The chemical problem at this site is how to grip a surface that mixes exposed backbone, polar side chains and scattered hydrophobic groups across a strand, a helix and the loop after it. The target is the thiamine biosynthesis protein ThiS from a Poribacteria bacterium, and the binder is a nanobody, numbered sequentially. All structures and binding effects described here are computed, not measured.

Target sequence: MLDSLNHKVILVKKKNITISINGKKQEISGNIDLLQLIGSLGFDPTKPGVAVAVNCEVVPQKMWSETRINPDSEIEIIHAVQGG

Starting nanobody: EVQLVESGGGLVEAGGSLRLSCVASGLTLNNLIMAWFRQVPGQEREFVSHIRWSDGSTYYADSVKGRFTISRDNAKNAMYLQMNELKPDDTAVYYCAAIGTLVVDPRDPDNVNFWGQGTQVTVSS

In silico complex, binder last:
């Protein structure tokens, strides 16, 4: 008798995408903009000190909320180091 | 600069307890899942426990449930792992990890966005 196999596999339909962050691929929830992504990584998007490039093009902070994150995007997050 | 600094590791006899700490800087933790992973030389890093910072919800690997407790202190930007009833099999380097909240599976070490340097825990029999 197949007791543990009696459960139906439930297909969970999710809007997931794969992106690269600093060279490391991750699967994340899709349908997001760059501001949401940067905030989800623990950075404060209202403060200076972080530069972000999408597919090798720097995106100014004022444009983050208008920048859609597409599947296979390559995101580079560069810390502009402050001495304090 | 993002830093995760672990402390509290050491040598302990089987059945004993240790408390690990991880202090974070350069990150706003409320938007993160913070986690402990561990690694034995020659093996992949193994999920131990995580805590969603925003609401404090916790998850544990089956091998540590009932023995380990993860907790947080917002004022100190610190995460803790209370490890009780330690076994020789718990011997490993323990790593603090920060994981973005949009990540689909925070238990997969390949989805960790930031790692600490690790702290050694050795449990003698």
């Amino acid at each position: 008798m197949l007791d543990s196999l009696n459960h139906k596999v439930i297909l969970v339909k999710k809007k997931n995408i794969t992106i690269s962050i600093n060279g490391k691929k991750q699967e994340i929830s899709g349908n997001i903009d760059l501001l949401q992504l940067i905030g989800s990584l623990g950075f404060d998007p209202t403060k200076p000190g972080v530069a972000v490039a999408v597919n090798c093009e720097v995106v100014p902070q004022k444009m983050w909320s208008e920048t859609r994150i597409n599947p296979d995007s390559e995101i580079e997050i560069i810390h502009a180091v402050q001495g304090g | 600069e993002v830093q995760l600094v672990e402390s509290g590791g050491g040598l302990v006899e089987a059945g004993g307890s240790l408390r690990l700490s991880c202090v974070a800087s350069g990150l706003t933790l409320n938007n993160l899942i913070m986690a402990w992973f561990r690694q034995v030389p020659g093996q992949e890093r193994e999920f131990v426990s995580h805590i969603r910072w925003s609401d404090g919800s916790t998850y544990y690997a089956d091998s540590v449930k009932g023995r380990f407790t993860i907790s947080r202190d917002n004022a100190k930007n610190a995460m803790y792992l209370q490890m009780n009833e330690l076994k020789p099999d718990d011997t490993a380097v323990y790593y603090c990890a920060a994981i973005g909240t949009l990540v689909v599976d925070p238990r997969d070490p390949d989805n960790v966005n930031f790692w600490g340097q690790g702290t050694q825990v050795t449990v003698s029999s």

In the starting model, CDR3 hydrogen-bonds along the target's strand from K24 to S29, while CDR1 covers target G39 to F43. Mutated positions always belong to the nanobody, and the starting design is the first lead.

Should L to F be made at position 102, predicted recognition of the target deteriorates. This CDR3 leucine nestles among target I28, I32, L37 and S40 and shares a backbone hydrogen bond with S29. The phenylalanine design has no reliable docking, so the cause is unclear.

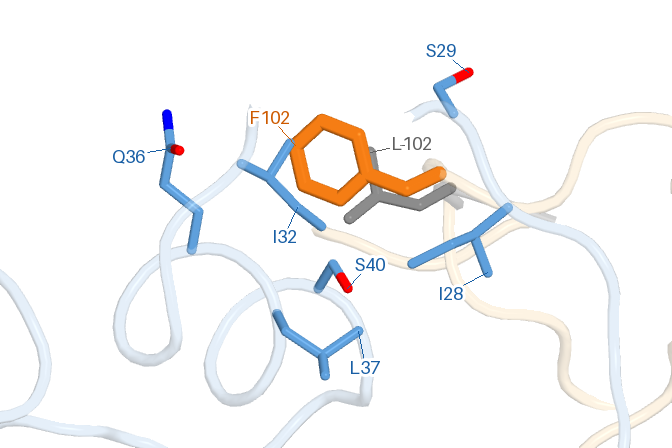
L to F at position 102 near target I28, I32, L37 and S40, with the old side chain gray, the new one orange and target residues blue. Only one of the repeated predictions is pictured each time, with dashes for its possible hydrogen bonds; the text goes by what most predictions agree on, which may be fewer bonds.

Relative to the current lead, T to S at position 28 with L to E at position 102 is predicted to bind worse. The CDR1 threonine makes a backbone hydrogen bond to target G42, which serine could in principle keep. Charge in the leucine's hydrophobic surroundings is the likelier problem, though the model is too uncertain to show it.

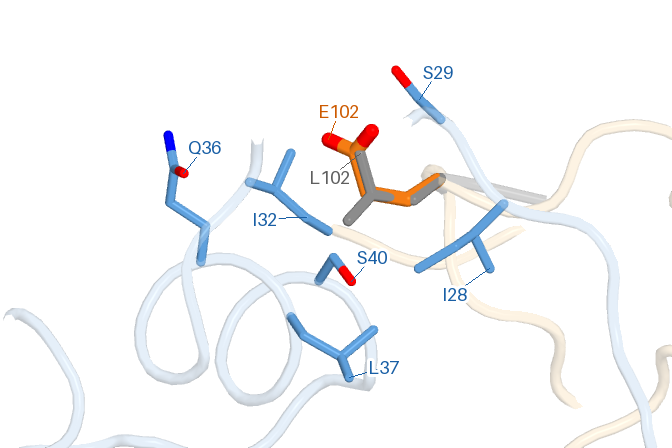
L to E at position 102 near target I28, I32 and L37.

The predicted outcome of L to V at position 102 is a loss of binding. No dependable pose emerges. Valine is still hydrophobic, but may be too short to reach target I32 and L37.

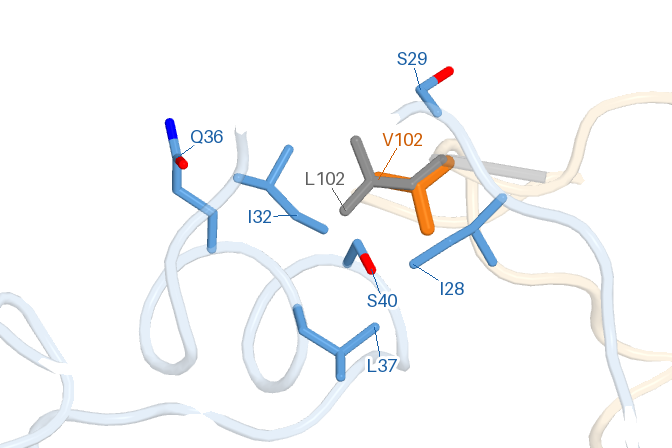
L to V at position 102 beside target I32, L37 and S40.

Note on F to W at position 114: predicted binding stays about the same. The larger CDR3 ring keeps target F43 and adds L41, but nanobody N113 loses its own contact with L41. That looks like an even trade, and the lead stands.

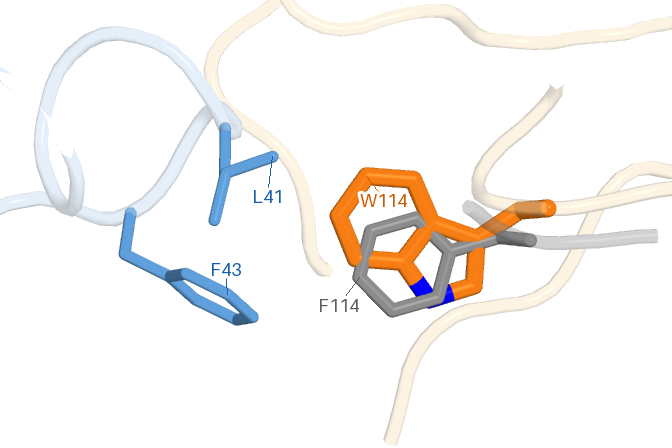
F to W at position 114 beside target L41 and F43.

Should L to Y at position 32 be combined with V to I at position 112, recognition is expected to deteriorate. CDR1's L32 rests against target L41 and G42, while CDR3's V112 hydrogen-bonds to target K24 through its backbone. The new design cannot be placed confidently, and either mutation could be responsible.

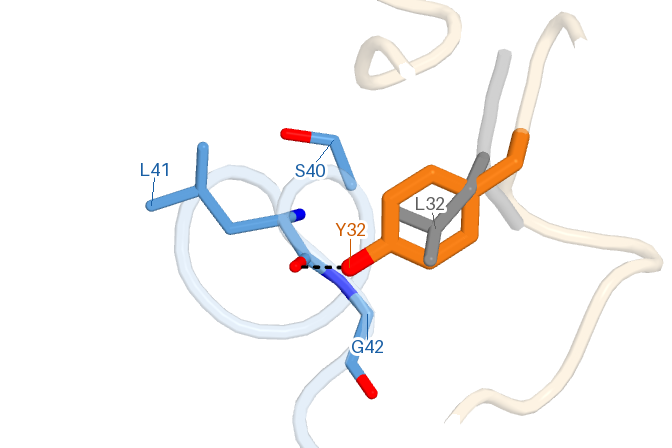
L to Y at position 32 near target S40, L41 and G42.

Relative to the current lead, T to L at position 28 with V to I at position 104 is predicted to bind better. Nanobody L28 keeps the backbone bond to target G42 and now touches D44. In CDR3, I104 retains valine's contacts with target N16, E27 and I28, including the backbone bond to E27, and adds S29. Both plausibly bury more surface, and this pair becomes the current lead.

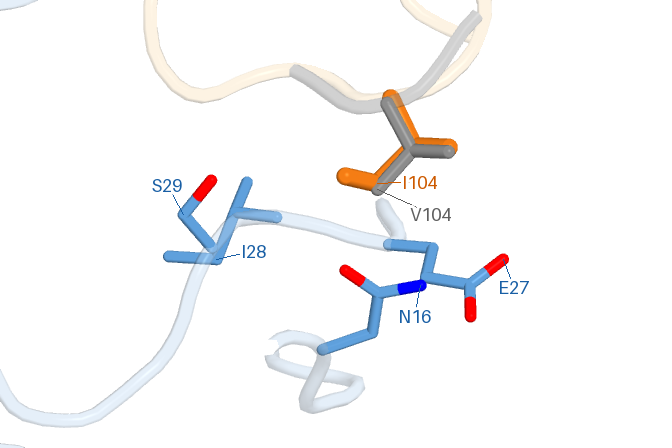
V to I at position 104 against target N16, E27, I28 and S29.

The predicted outcome of L to M at position 102 with V to R at position 103 is a large loss. Nanobody V103 only grazes target Q26, E27 and I28, but it sits between two residues that pair with the target's backbone. A long, charged arginine might disturb that pairing, although without a trustworthy pose I cannot separate it from the methionine.

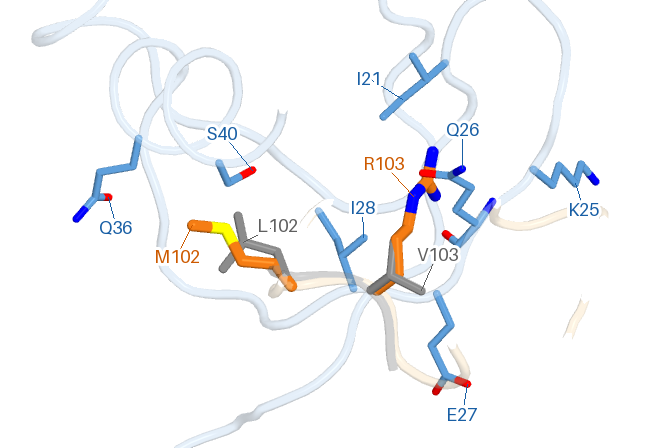
L to M at position 102 and V to R at position 103, overlaid on the earlier pose near target Q26, E27, I28 and S40.

Note on L to H at position 32: predicted binding drops sharply. The model no longer settles on a pose. A polar ring is presumably a poor substitute for leucine against target L41 and G42, which would also fit the earlier tyrosine result.

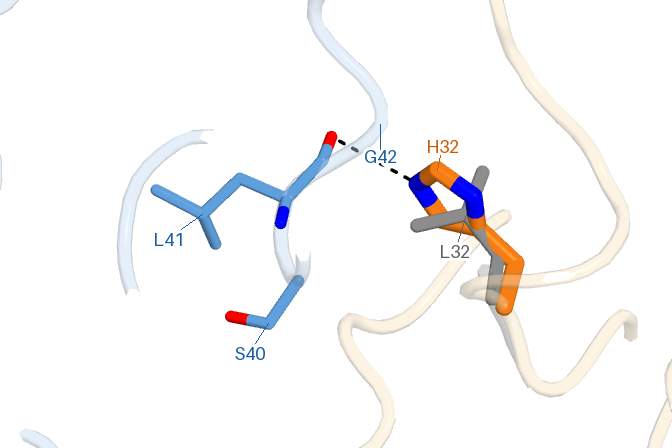
L to H at position 32 beside target L41 and G42.

Should L to I be made at position 28, predicted recognition continues essentially unaltered. Isoleucine preserves the backbone bond to target G42 and the contact with D44, so branching seems to matter little here. Leucine stays in the lead.

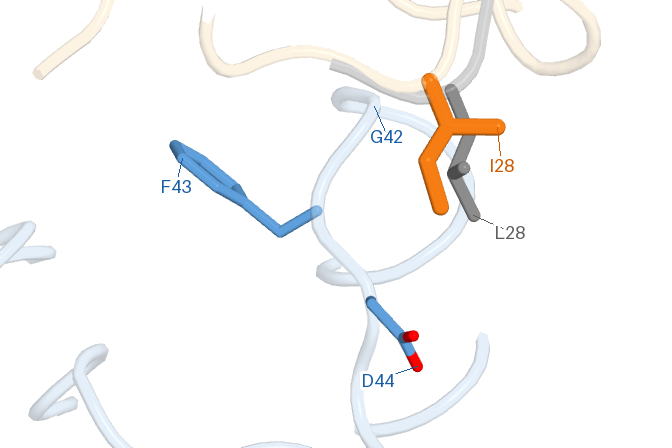
L to I at position 28 near target G42, F43 and D44.

Relative to the current lead, L to G at position 27 with I to F at position 104 is expected to bind far worse. Glycine removes the CDR1 side chain touching target G42 and may loosen the loop, while phenylalanine could crowd the strand pairing at target E27. The docking is too doubtful to tell which matters.

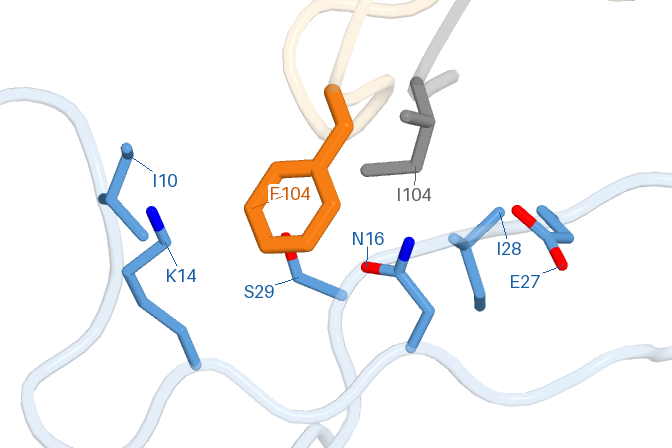
I to F at position 104 near target N16, E27, I28 and S29.

The predicted outcome of T to S at position 101 is an improvement in binding. This CDR3 residue keeps its backbone bond to target S40, and nanobody N31 gains a contact with G39. Dropping a methyl group may let the loops settle against the helix. Serine is carried forward.

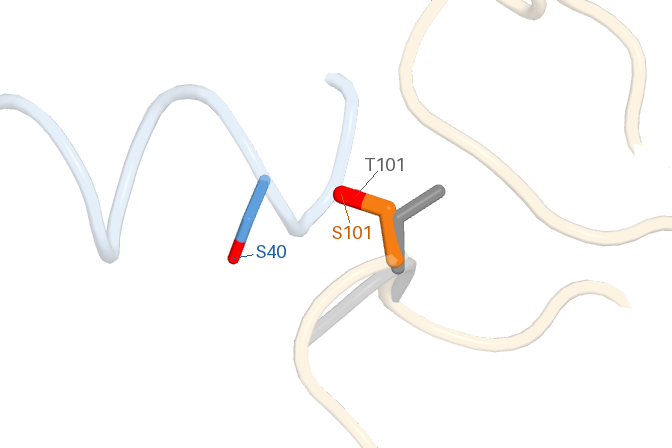
T to S at position 101 beside target S40.

Note on N to Q at position 31, L to M at position 32 and G to S at position 100: predicted binding goes up. Nanobody Q31 still touches target G39 and S40 but gives up asparagine's hydrogen bond to the G39 backbone, and M32 keeps leucine's contacts with L41 and G42. Where glycine hardly reached the target, nanobody S100 lies against S40 and hydrogen-bonds to it, while nanobody S101 loses its backbone bond there. The credit cannot be divided, and all three join the lead.

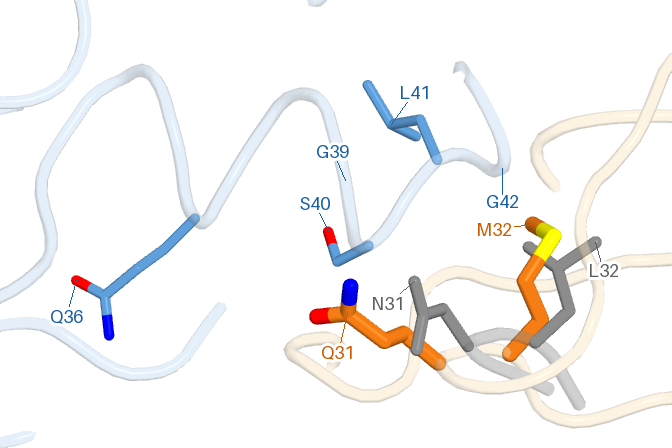
N to Q at position 31 and L to M at position 32 along target G39 to G42.

Should S to R at position 100, I to L at position 104 and D to Y at position 110 be made together, predicted recognition deteriorates severely. The mutations remove the serine that bonds to target S40, reshape the side chain over E27 and I28, and put a ring where aspartate just brushes K24 to Q26. No convincing complex remains to identify the cause.

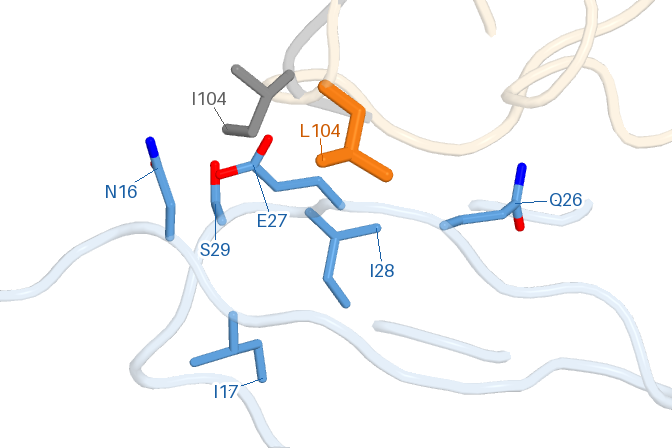
I to L at position 104, overlaid on the earlier pose near target N16, E27 and I28.

Relative to the current lead, S to P at position 101 with L to M at position 102 is predicted to bind far worse. Proline presses more closely on target S40. Methionine keeps the backbone bond to S29 and touches I32 and S40, but trades I28 and L37 for Q36. Nanobody Q31 also loses target G39 and S40, so the rigid proline may be shifting how the loops sit, though its effect is not isolated.

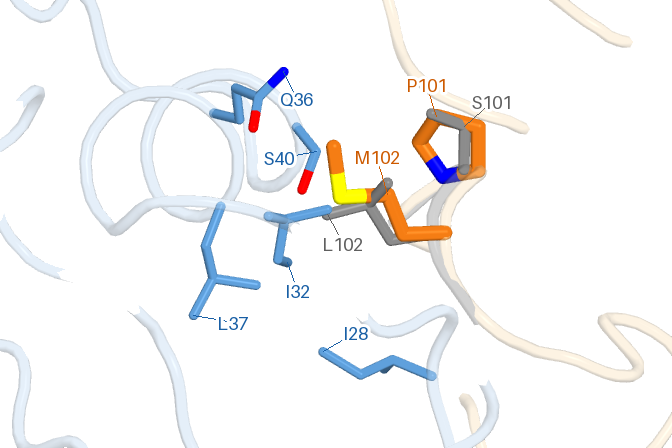
S to P at position 101 and L to M at position 102 near target I32, Q36 and S40.

The predicted outcome of S to F at position 100 is a large loss of binding. Phenylalanine cannot make serine's side-chain hydrogen bond to target S40, and the pose becomes unreliable. Since glycine is tolerated and the arginine design also fares badly, I suspect limited space.

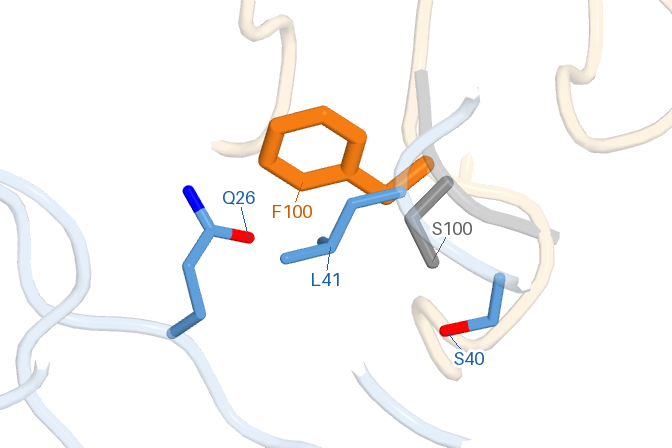
S to F at position 100 near target Q26, S40 and L41.

Note on L to Y at position 102 with F to H at position 114: predicted binding goes up. Tyrosine keeps the backbone bond to target S29 and the contacts with I32 and S40, exchanging I28 and L37 for Q36. Histidine gives up phenylalanine's contact with target F43 for a hydrogen bond to the L41 backbone, and nanobody M32 now reaches S40. Methionine at 102 touches the same residues in a much poorer design, so those contacts alone do not explain the gain. Tyrosine's advantage over phenylalanine at 102 is also uncertain, since the surrounding sequence differs. Both mutations are kept.

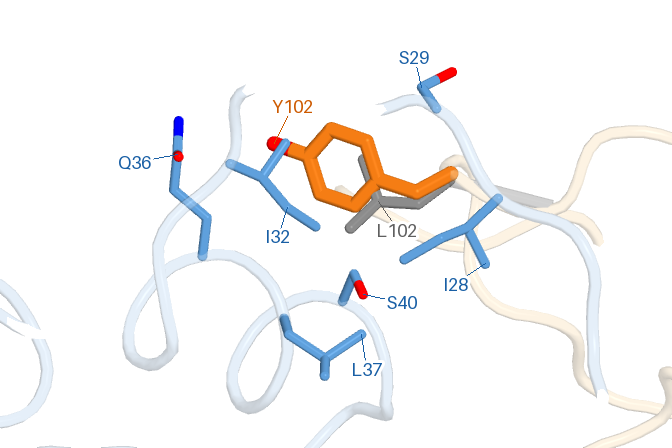
L to Y at position 102 near target S29, I32, Q36 and S40.

That design is the overall best, with a confidently modelled interface and far better predicted binding than the start.

Final nanobody: EVQLVESGGGLVEAGGSLRLSCVASGLLLNQMIMAWFRQVPGQEREFVSHIRWSDGSTYYADSVKGRFTISRDNAKNAMYLQMNELKPDDTAVYYCAAISSYVIDPRDPDNVNHWGQGTQVTVSS

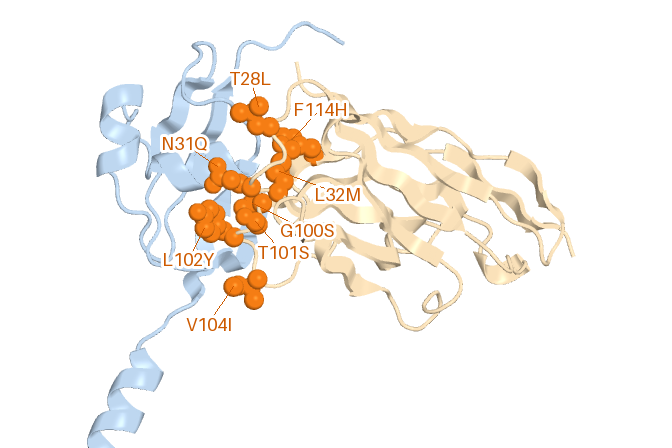
The final complex, with the target pale blue, the nanobody pale orange and the mutated side chains as orange spheres.

For this target, the predictions favor a CDR3 that pairs backbones with target S29 and E27 through positions 102 and 104, supported by hydrogen bonds from 110, 111 and 113 to target K24 and Q26. Position 102 suits leucine, or tyrosine in the company of H114, and 104 suits isoleucine. Near target S40, small serines are favored at 100 and 101. In CDR1, the models favor keeping leucine at 27, with leucine or isoleucine at 28 and a flexible hydrophobic chain at 32 to cover target L41, G42 and D44. Position 114 accepts several kinds of ring.

The clearest things to avoid, because each lowers predicted binding on its own, are phenylalanine at 100, histidine at 32, and valine or phenylalanine at 102. Charged residues at 100, 102 or 103, proline at 101, methionine at 102, glycine at 27, tyrosine at 32 and phenylalanine at 104 are also suspect, though they appear only alongside other mutations.